# Shaping a nanobody against a STAS/SEC14 domain protein

The target is a STAS/SEC14 domain-containing protein from Alphaproteobacteria.

Target sequence: MSVELEFDEAAGFYVVRYLGEVDTDVIAQIIKGMRESEHYKTMLGAVWDFRSADLSSMTLSGMQSVWSSQSIQPSRTDLRVASVFSRVPDGLILHLWQSAAPSSVGMERRYFTDMGAARRWVAGSD

The binder is a nanobody, starting from this sequence: QVQLVESGGGLVQVGGSLRLSCVVSGSIENYWVLGWYRQAPGKRREMVADIIGGVGILYAGSVKGRFTISRDNAKKTSYLQMNNVKPEDTGVYYCRLANGDEYWGQGTQVTVSS

The predicted pose of the binder on its target:
């Protein structure tokens, strides 16, 4: 697997392109790294591009670990986080993604199949 | 616990190349951010390059295409390869590691001469 990271300076958000097999520990590490990056205090959010990712190895416990790392983050409830898939995920994957998020994660989250729509939403253009 | 020691700074001619090294005591694989920052005279310290989550690489726009960050986990070392250097690359270069705690090296001076 590989991860490509970009910060869109004009729009004010990260773009994370995840290619190949998904490792939720890597996702959690990237989230922790973003919190400690220079862009964190001013960023509007992030777009996670999973269109080339292999989601077949994702588990409920792996996703709960990702949400636990976000719940420990104290400060940024105003962020928008988009996830982009090549097609609408089946209900089980979407359920895992949504159901693992604890109520203490206050940021807005949405799922998309179009990168342009995701970018506009994170930037506040809906 | 974690200590960072930079080396490889010095004088380099415009258009030349230089490789900075940062030796890390402890495991480099358990960091959330490992990066290089620089401070030019009279300016704020700025990010040059970061490895985020062990895999995500981000560069400042002013160095993209000219500098390359890398690591060697066996040697516990991070590298910054600086190619086609410019006078504005002059400054003190610092290695930074964040893993819940934040660590900085002492810095290594890079001076680009015309």
């Amino acid at each position: 697997m590989s991860v490509e990271l970009e910060f869109d300076e004009a729009a004010g958000f990260y773009v994370v392109r995840y290619l190949g097999e998904v490792d939720t520990d890597v996702i959690a590490q990237i989230i922790k790294g973003m919190r400690e990056s220079e862009h964190y205090k001013t960023m509007l959010g992030a777009v996670w591009d999973f269109r080339s990712a292999d989601l077949s190895s994702m588990t409920l416990s792996g996703m709960q670990s990702v949400w636990s790392s976000q719940s420990i983050q104290p400060s940024r409830t105003d962020l928008r986080v988009a996830s982009v898939f090549s097609r609408v995920p089946d209900g089980l994957i979407l359920h895992l993604w949504q159901s693992a998020a604890p109520s203490s994660v206050g940021m807005e989250r949405r799922y998309f199949t179009d990168m342009g729509a995701a970018r506009r939403w994170v930037a506040g253009s809906d | 616990q974690v200590q960072l020691v930079e080396s490889g700074g010095g004088l380099v001619q415009v258009g030349g190349s230089l490789r900075l090294s940062c030796v890390v005591s402890g495991s480099i694989e358990n960091y959330w951010v490992l990066g290089w920052y620089r401070q030019a005279p009279g300016k704020r310290r700025e990010m040059v390059a970061d490895i985020i989550g062990g895999v995500g690489i981000l560069y400042a726009g002013s160095v993209k295409g000219r500098f390359t960050i890398s690591r060697d986990n066996a040697k516990k070392t991070s590298y910054l390869q600086m190619n086609n250097v410019k006078p504005e690359d002059t400054g003190v270069y610092y290695c930074r590691l964040a893993n819940g705690d934040e660590y900085w090296g002492q810095g290594t001076q890079v001076t680009v001469s015309s």

The site combines a helix, including Ile30, Gly33 and Glu36, the following loop, and strand residues such as Val3, Leu5 and Phe7. The nanobody's CDR1 and CDR3 face the helix, while CDR2 spans helix and strands. Numbering is sequential along each chain, without an antibody scheme. All structures and outcomes here are computed, so real binding may differ.

## Step 1: Positions 53 and 57

With lysine in place of Gly53 and threonine in place of Ile57, predicted affinity stands far below that of the running best, here the starting design. Both CDR2 residues originally just graze the target, Gly53 at Gln29 and Ile30, and Ile57 at Leu5. The variant has no reliable pose. Lysine may crowd the helix, but the two effects cannot be separated.

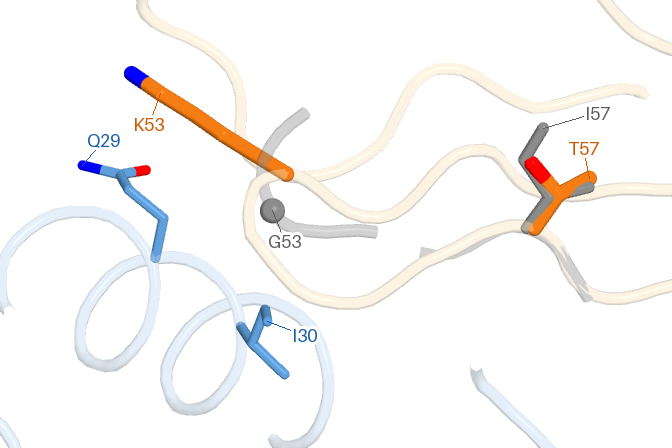
Lysine in place of Gly53 and threonine in place of Ile57, overlaid on the earlier pose near the target's Gln29 and Ile30, with old side chains gray, new ones orange and target residues blue. Each close-up shows one of several predicted models, with close polar atoms joined by dashes; the text follows the consensus of the predictions, so the two can differ.

## Step 2: Position 98

The binder carrying arginine in place of Ala98 shows a predicted loss of affinity against the running best. This CDR3 alanine rests on the target's Glu36. Arginine could in principle pair with that acid, yet the complex becomes uncertain, perhaps for lack of room.

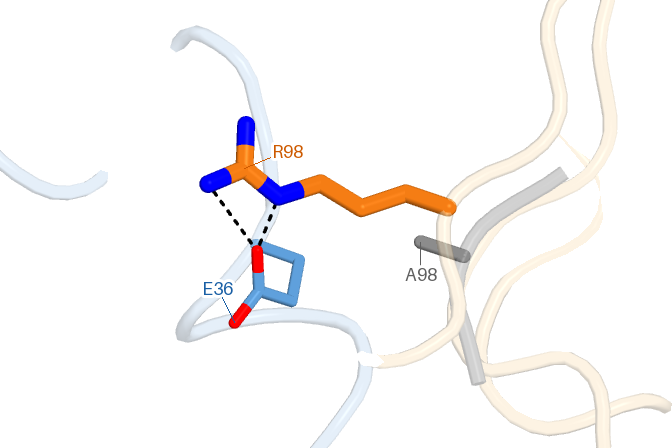
Arginine in place of Ala98, beside the target's Glu36.

## Step 3: Position 52

With asparagine in place of Ile52, the modelled interaction is greatly weakened. The CDR2 isoleucine lies against the target's Leu5, Ile30 and Gly33, whereas asparagine yields no dependable pose. A polar amide probably finds too few hydrogen-bonding partners on this greasy patch.

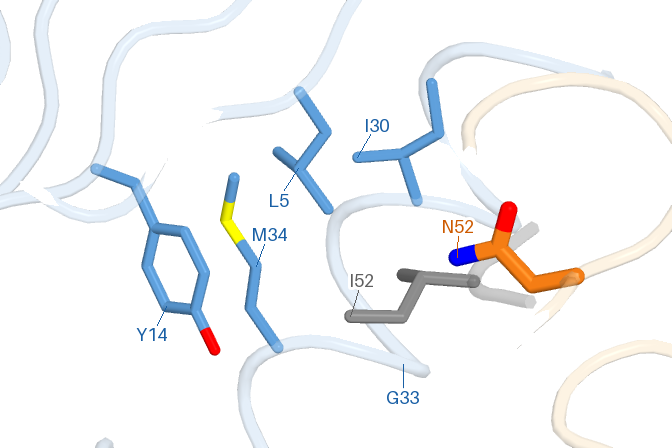
Asparagine in place of Ile52, overlaid on the earlier pose near the target's Leu5, Ile30 and Gly33.

## Step 4: Positions 57 and 96

Valine in place of Ile57, with lysine in place of Arg96, weakens predicted binding. Ile57 only brushes the target's Leu5, but Arg96 in CDR3 hydrogen-bonds to the backbone of the target's Glu36. The variant cannot be placed confidently. Lysine keeps the charge but may not reproduce that bond, though valine could also contribute.

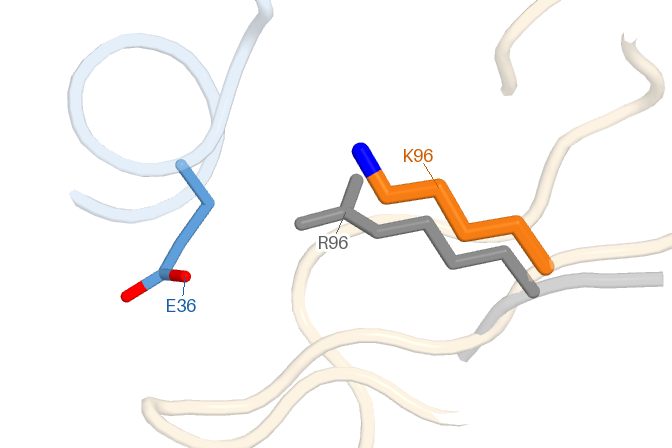
Lysine in place of Arg96, beside the target's Glu36.

## Step 5: Position 98

Predicted affinity with lysine in place of Ala98 falls below that of the running best. As with arginine, alanine's contact with the target's Glu36 gives way to an uncertain pose. Opposite charge apparently cannot compensate for a long side chain here.

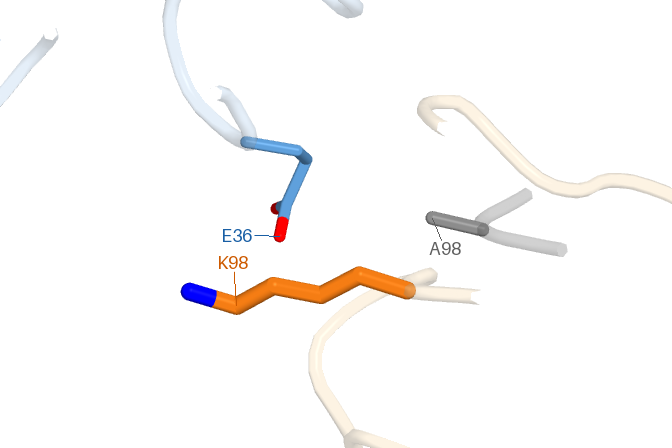
Lysine in place of Ala98, beside the target's Glu36.

## Step 6: Position 31

Compared with the running best, the binder carrying isoleucine in place of Tyr31 shows a predicted gain in affinity. The CDR1 tyrosine skims the target's Gln29 and isoleucine makes no lasting contact, so the contacts do not explain the gain. Isoleucine is carried forward.

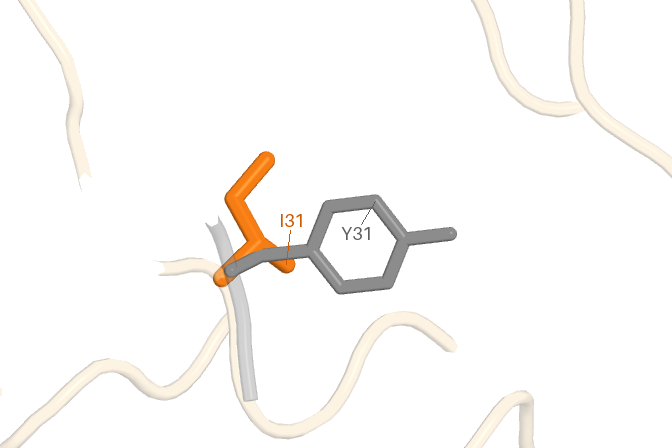
Isoleucine in place of Tyr31, with no target residue close enough to draw.

## Step 7: Position 100

In the variant with phenylalanine in place of Gly100, the computed interaction is weakened. The CDR3 glycine lightly touches the target's Glu36, while phenylalanine holds no consistent contact. The loop may need glycine's backbone freedom.

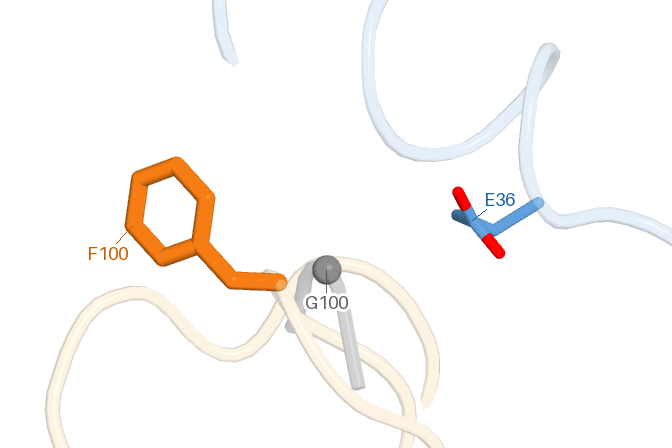
Phenylalanine in place of Gly100, with the target's Glu36.

## Step 8: Positions 55 and 56

Leucine in place of Val55, with tyrosine in place of Gly56, sharply weakens predicted binding. In CDR2, Val55 sits against the target's Val3 and Ile30, and Gly56 grazes its Leu5. No trustworthy pose remains. Both substitutions add bulk, and either might overfill the space.

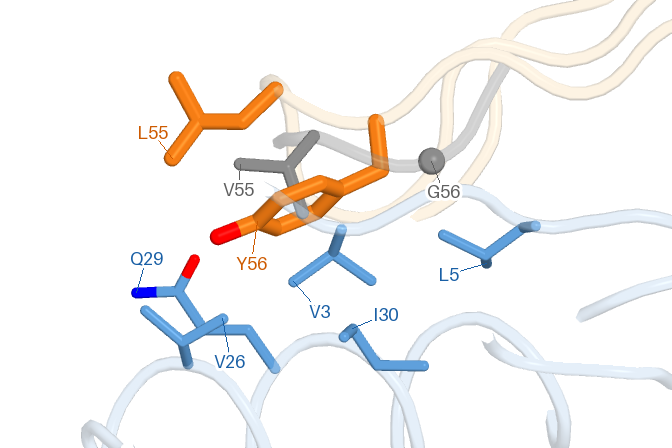
Leucine in place of Val55 and tyrosine in place of Gly56, near the target's Val3, Leu5 and Ile30.

## Step 9: Positions 56 and 58

With arginine in place of Gly56 and aspartate in place of Leu58, expected affinity stands far below that of the running best. Gly56 borders the target's Leu5, and Leu58, also in CDR2, now covers its Glu6, Phe7 and Tyr14. The variant's placement is uncertain. Arginine may be too large, or aspartate ill-suited to aromatic and acidic neighbors.

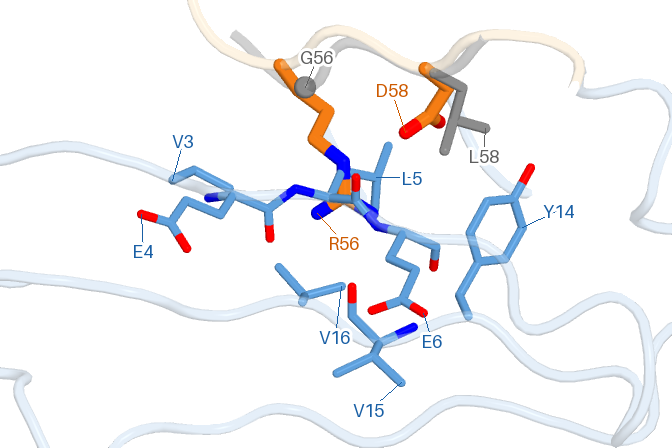
Arginine in place of Gly56 and aspartate in place of Leu58, overlaid on the earlier pose near the target's Leu5, Glu6 and Tyr14.

## Step 10: Positions 32 and 56

The binder carrying valine in place of Trp32 and alanine in place of Gly56 shows a predicted gain over the running best. In CDR1, valine retains tryptophan's contacts with the target's Lys32 and Glu36 and adds Gly33. Alanine settles onto the target's Leu5, which glycine hardly reaches. A methyl group may fit where tyrosine and arginine would not, though this step cannot apportion credit. Both substitutions are kept.

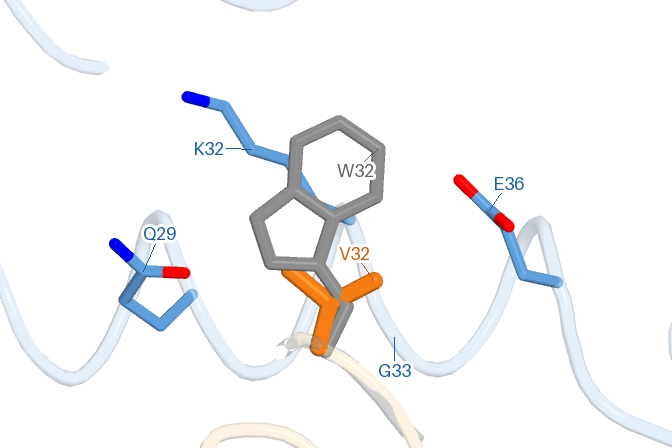
Valine in place of Trp32, near the target's Lys32, Gly33 and Glu36.

## Step 11: Position 57

With glutamate in place of Ile57, the modelled interaction is essentially preserved. Both residues merely skim the target's Leu5. Tolerance of a charge suggests an exposed side chain, and points to the partner substitutions in steps 1 and 4 as the likelier causes of those losses. Isoleucine stays.

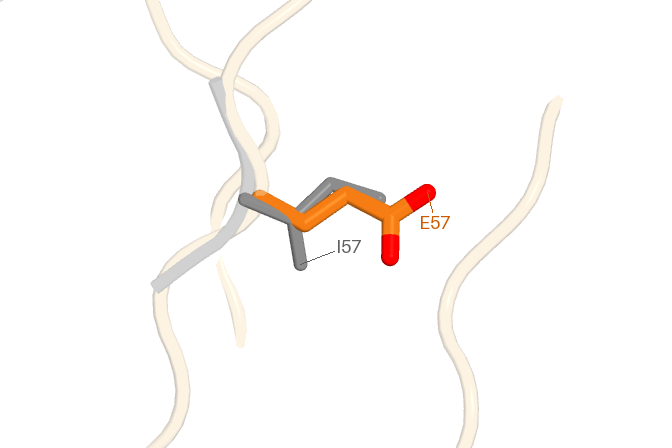
Glutamate in place of Ile57, with no target residue close enough to draw.

## Step 12: Position 52

Leucine in place of Ile52 improves predicted binding. It keeps contact with the target's Leu5, Tyr14 and Gly33 and exchanges Ile30 for Met34. Leucine is similarly hydrophobic but branches farther from the backbone, which may better fit the space between strands and helix. It joins the running best.

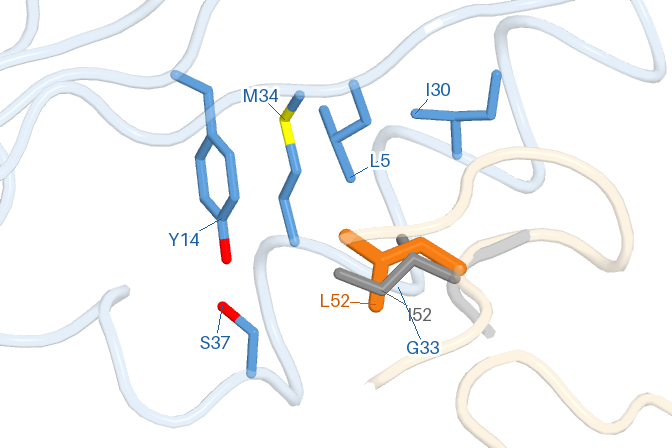
Leucine in place of Ile52, among the target's Leu5, Tyr14, Ile30, Gly33 and Met34.

## Step 13: Position 102

Predicted affinity with aspartate in place of Glu102 is about level with that of the running best. Neither acid at this CDR3 position steadily contacts the target, so shortening the side chain plausibly matters little. Glutamate stays.

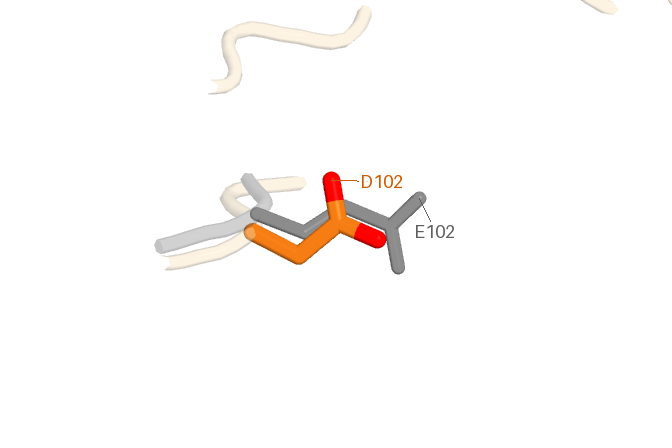
Aspartate in place of Glu102, with no target residue close enough to draw.

## Step 14: Position 52

Relative to the running best, the binder carrying phenylalanine in place of Leu52 shows a computed loss of affinity. The ring keeps leucine's partners and regains the target's Ile30, but the binder's Val32 loses the target's Gly33. Extra bulk here may disturb packing nearby, so touching more residues need not help.

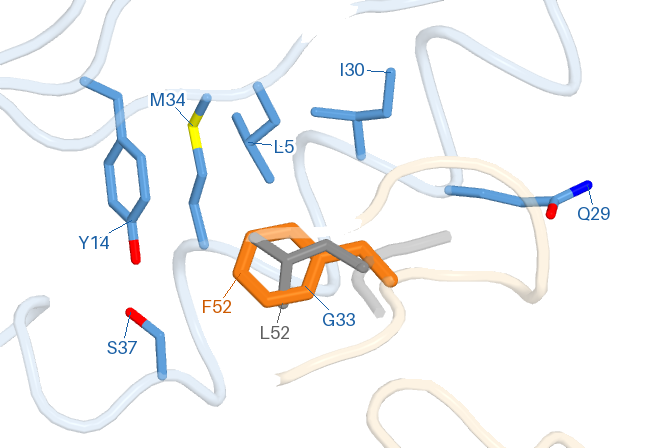
Phenylalanine in place of Leu52, among the target's Leu5, Tyr14, Ile30, Gly33 and Met34.

## Step 15: Positions 58 and 98

With valine in place of Leu58 and glycine in place of Ala98, the predicted interaction is weakened. Valine keeps the target's Leu5 and Glu6 but loses Phe7, and glycine scarcely reaches Glu36, against which alanine rests. The binder's Met47 gains contact with the target's His39, and its Asn99 gains a backbone hydrogen bond to the target's Glu36. These apparently fail to offset the trimming of one or both side chains.

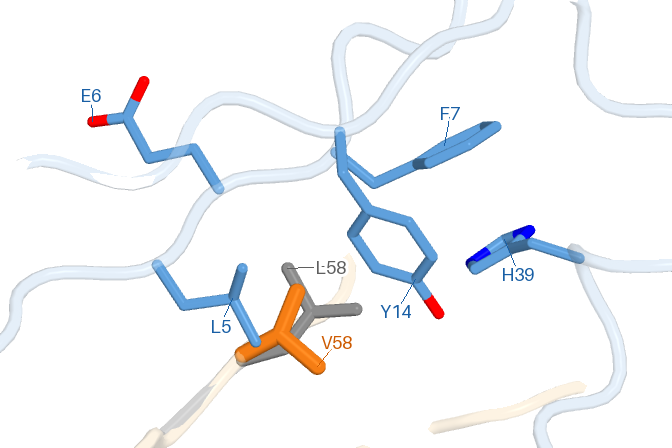
Valine in place of Leu58, near the target's Leu5, Glu6 and Phe7.

## Step 16: Position 58

Phenylalanine in place of Leu58 greatly weakens predicted binding. Leucine's packing against the target's Leu5, Glu6 and Phe7 gives way to an unreliable pose. Alongside the aspartate and valine variants, this suggests that shape matters here as well as hydrophobicity.

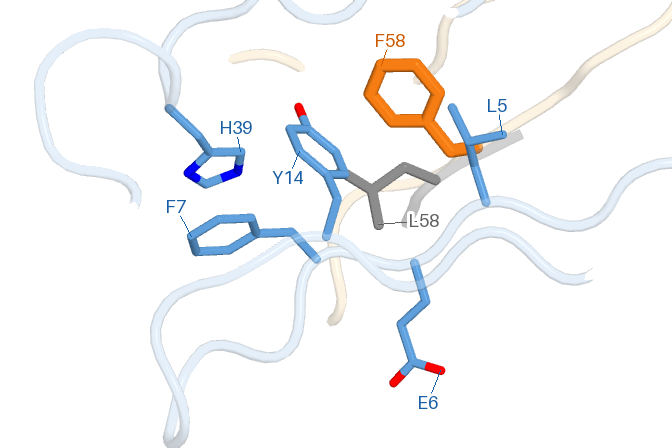
Phenylalanine in place of Leu58, near the target's Leu5, Glu6 and Phe7.

## Step 17: Position 33

Expected affinity with leucine in place of Val33 stands above that of the running best. This CDR1 residue keeps the target's Glu36 and trades Gly33 for Ser37. The binder's framework Met47 gains packing against the target's Glu38, while its Val32 loses the target's Glu36. Leucine's longer reach may seat the binder better at the helix's end. It is carried forward.

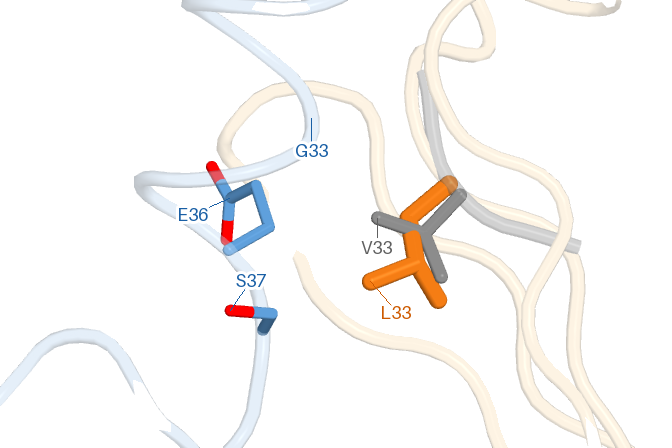
Leucine in place of Val33, near the target's Gly33, Glu36 and Ser37.

## Step 18: Position 53

The binder carrying tryptophan in place of Gly53 shows a large predicted loss against the running best. Glycine just touches the target's Gln29 and Ile30, and tryptophan leaves no credible pose. Together with step 1, this suggests that the helix passes too close for a large side chain.

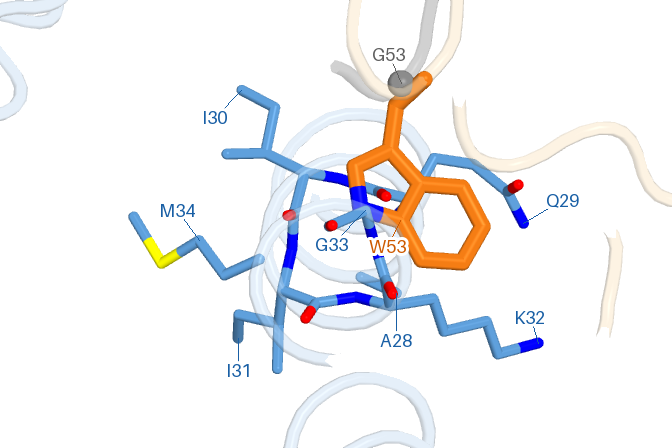
Tryptophan in place of Gly53, overlaid on the earlier pose near the target's Gln29, Ile30 and Gly33.

## Step 19: Position 32

With tryptophan in place of Val32, the modelled interaction is about preserved. The restored tryptophan keeps the target's Lys32 and exchanges Gly33 for Glu36, while the binder's Ala56 gains the target's Val3. This hints that alanine supplied the gain in step 10, although other positions have since changed. Valine stays.

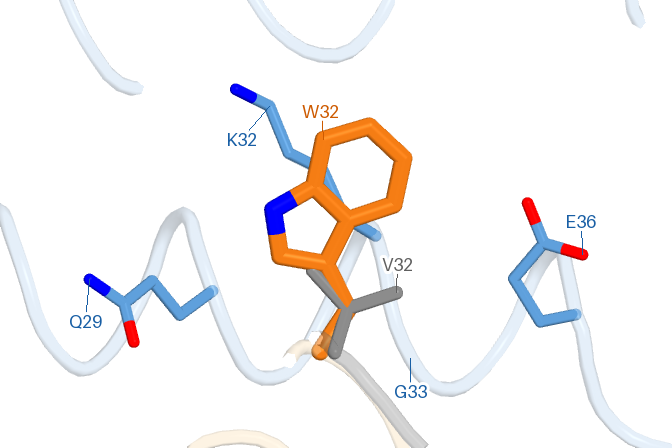
Tryptophan in place of Val32, near the target's Lys32, Gly33 and Glu36.

## What the target wants

The best design overall comes from step 17 and carries Ile31, Val32, Leu33, Leu52 and Ala56. Its interface is confidently modelled, and its predicted binding is far stronger than at the start.

Final sequence: QVQLVESGGGLVQVGGSLRLSCVVSGSIENIVLLGWYRQAPGKRREMVADILGGVAILYAGSVKGRFTISRDNAKKTSYLQMNNVKPEDTGVYYCRLANGDEYWGQGTQVTVSS

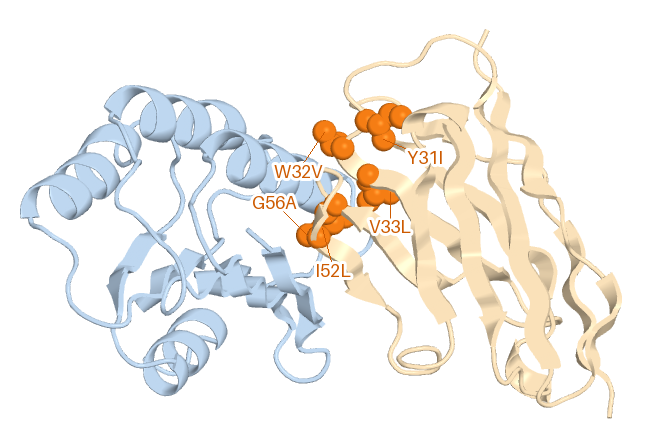
The final complex, with the target pale blue, the binder pale orange and side chains that differ from the start as orange spheres.

The predictions favor closely fitted aliphatic side chains in CDR2. Leu52 meets the target's Leu5, Tyr14, Gly33 and Met34. Val55 covers the target's Val3 and Ile30, Ala56 its Leu5 and Ile30, and Leu58 its strand from Leu5 to Phe7.

Around the target's Glu36, they favor the binder's Leu33 and small Ala98 for packing, Arg96 for its hydrogen bond to the target backbone, and Gly100, whose own backbone makes another. The binder's Met47 rests on the target's Glu38. Isoleucine is preferred to tyrosine at binder position 31, while positions 32, 57 and 102 allow some latitude.

In the binder, the predictions argue against bulk at 53 and 100, long basic residues at 98, a polar amide at 52, and aromatic rings at 52 and 58. Large residues at 56 also look unfavorable, though they appear only in paired substitutions.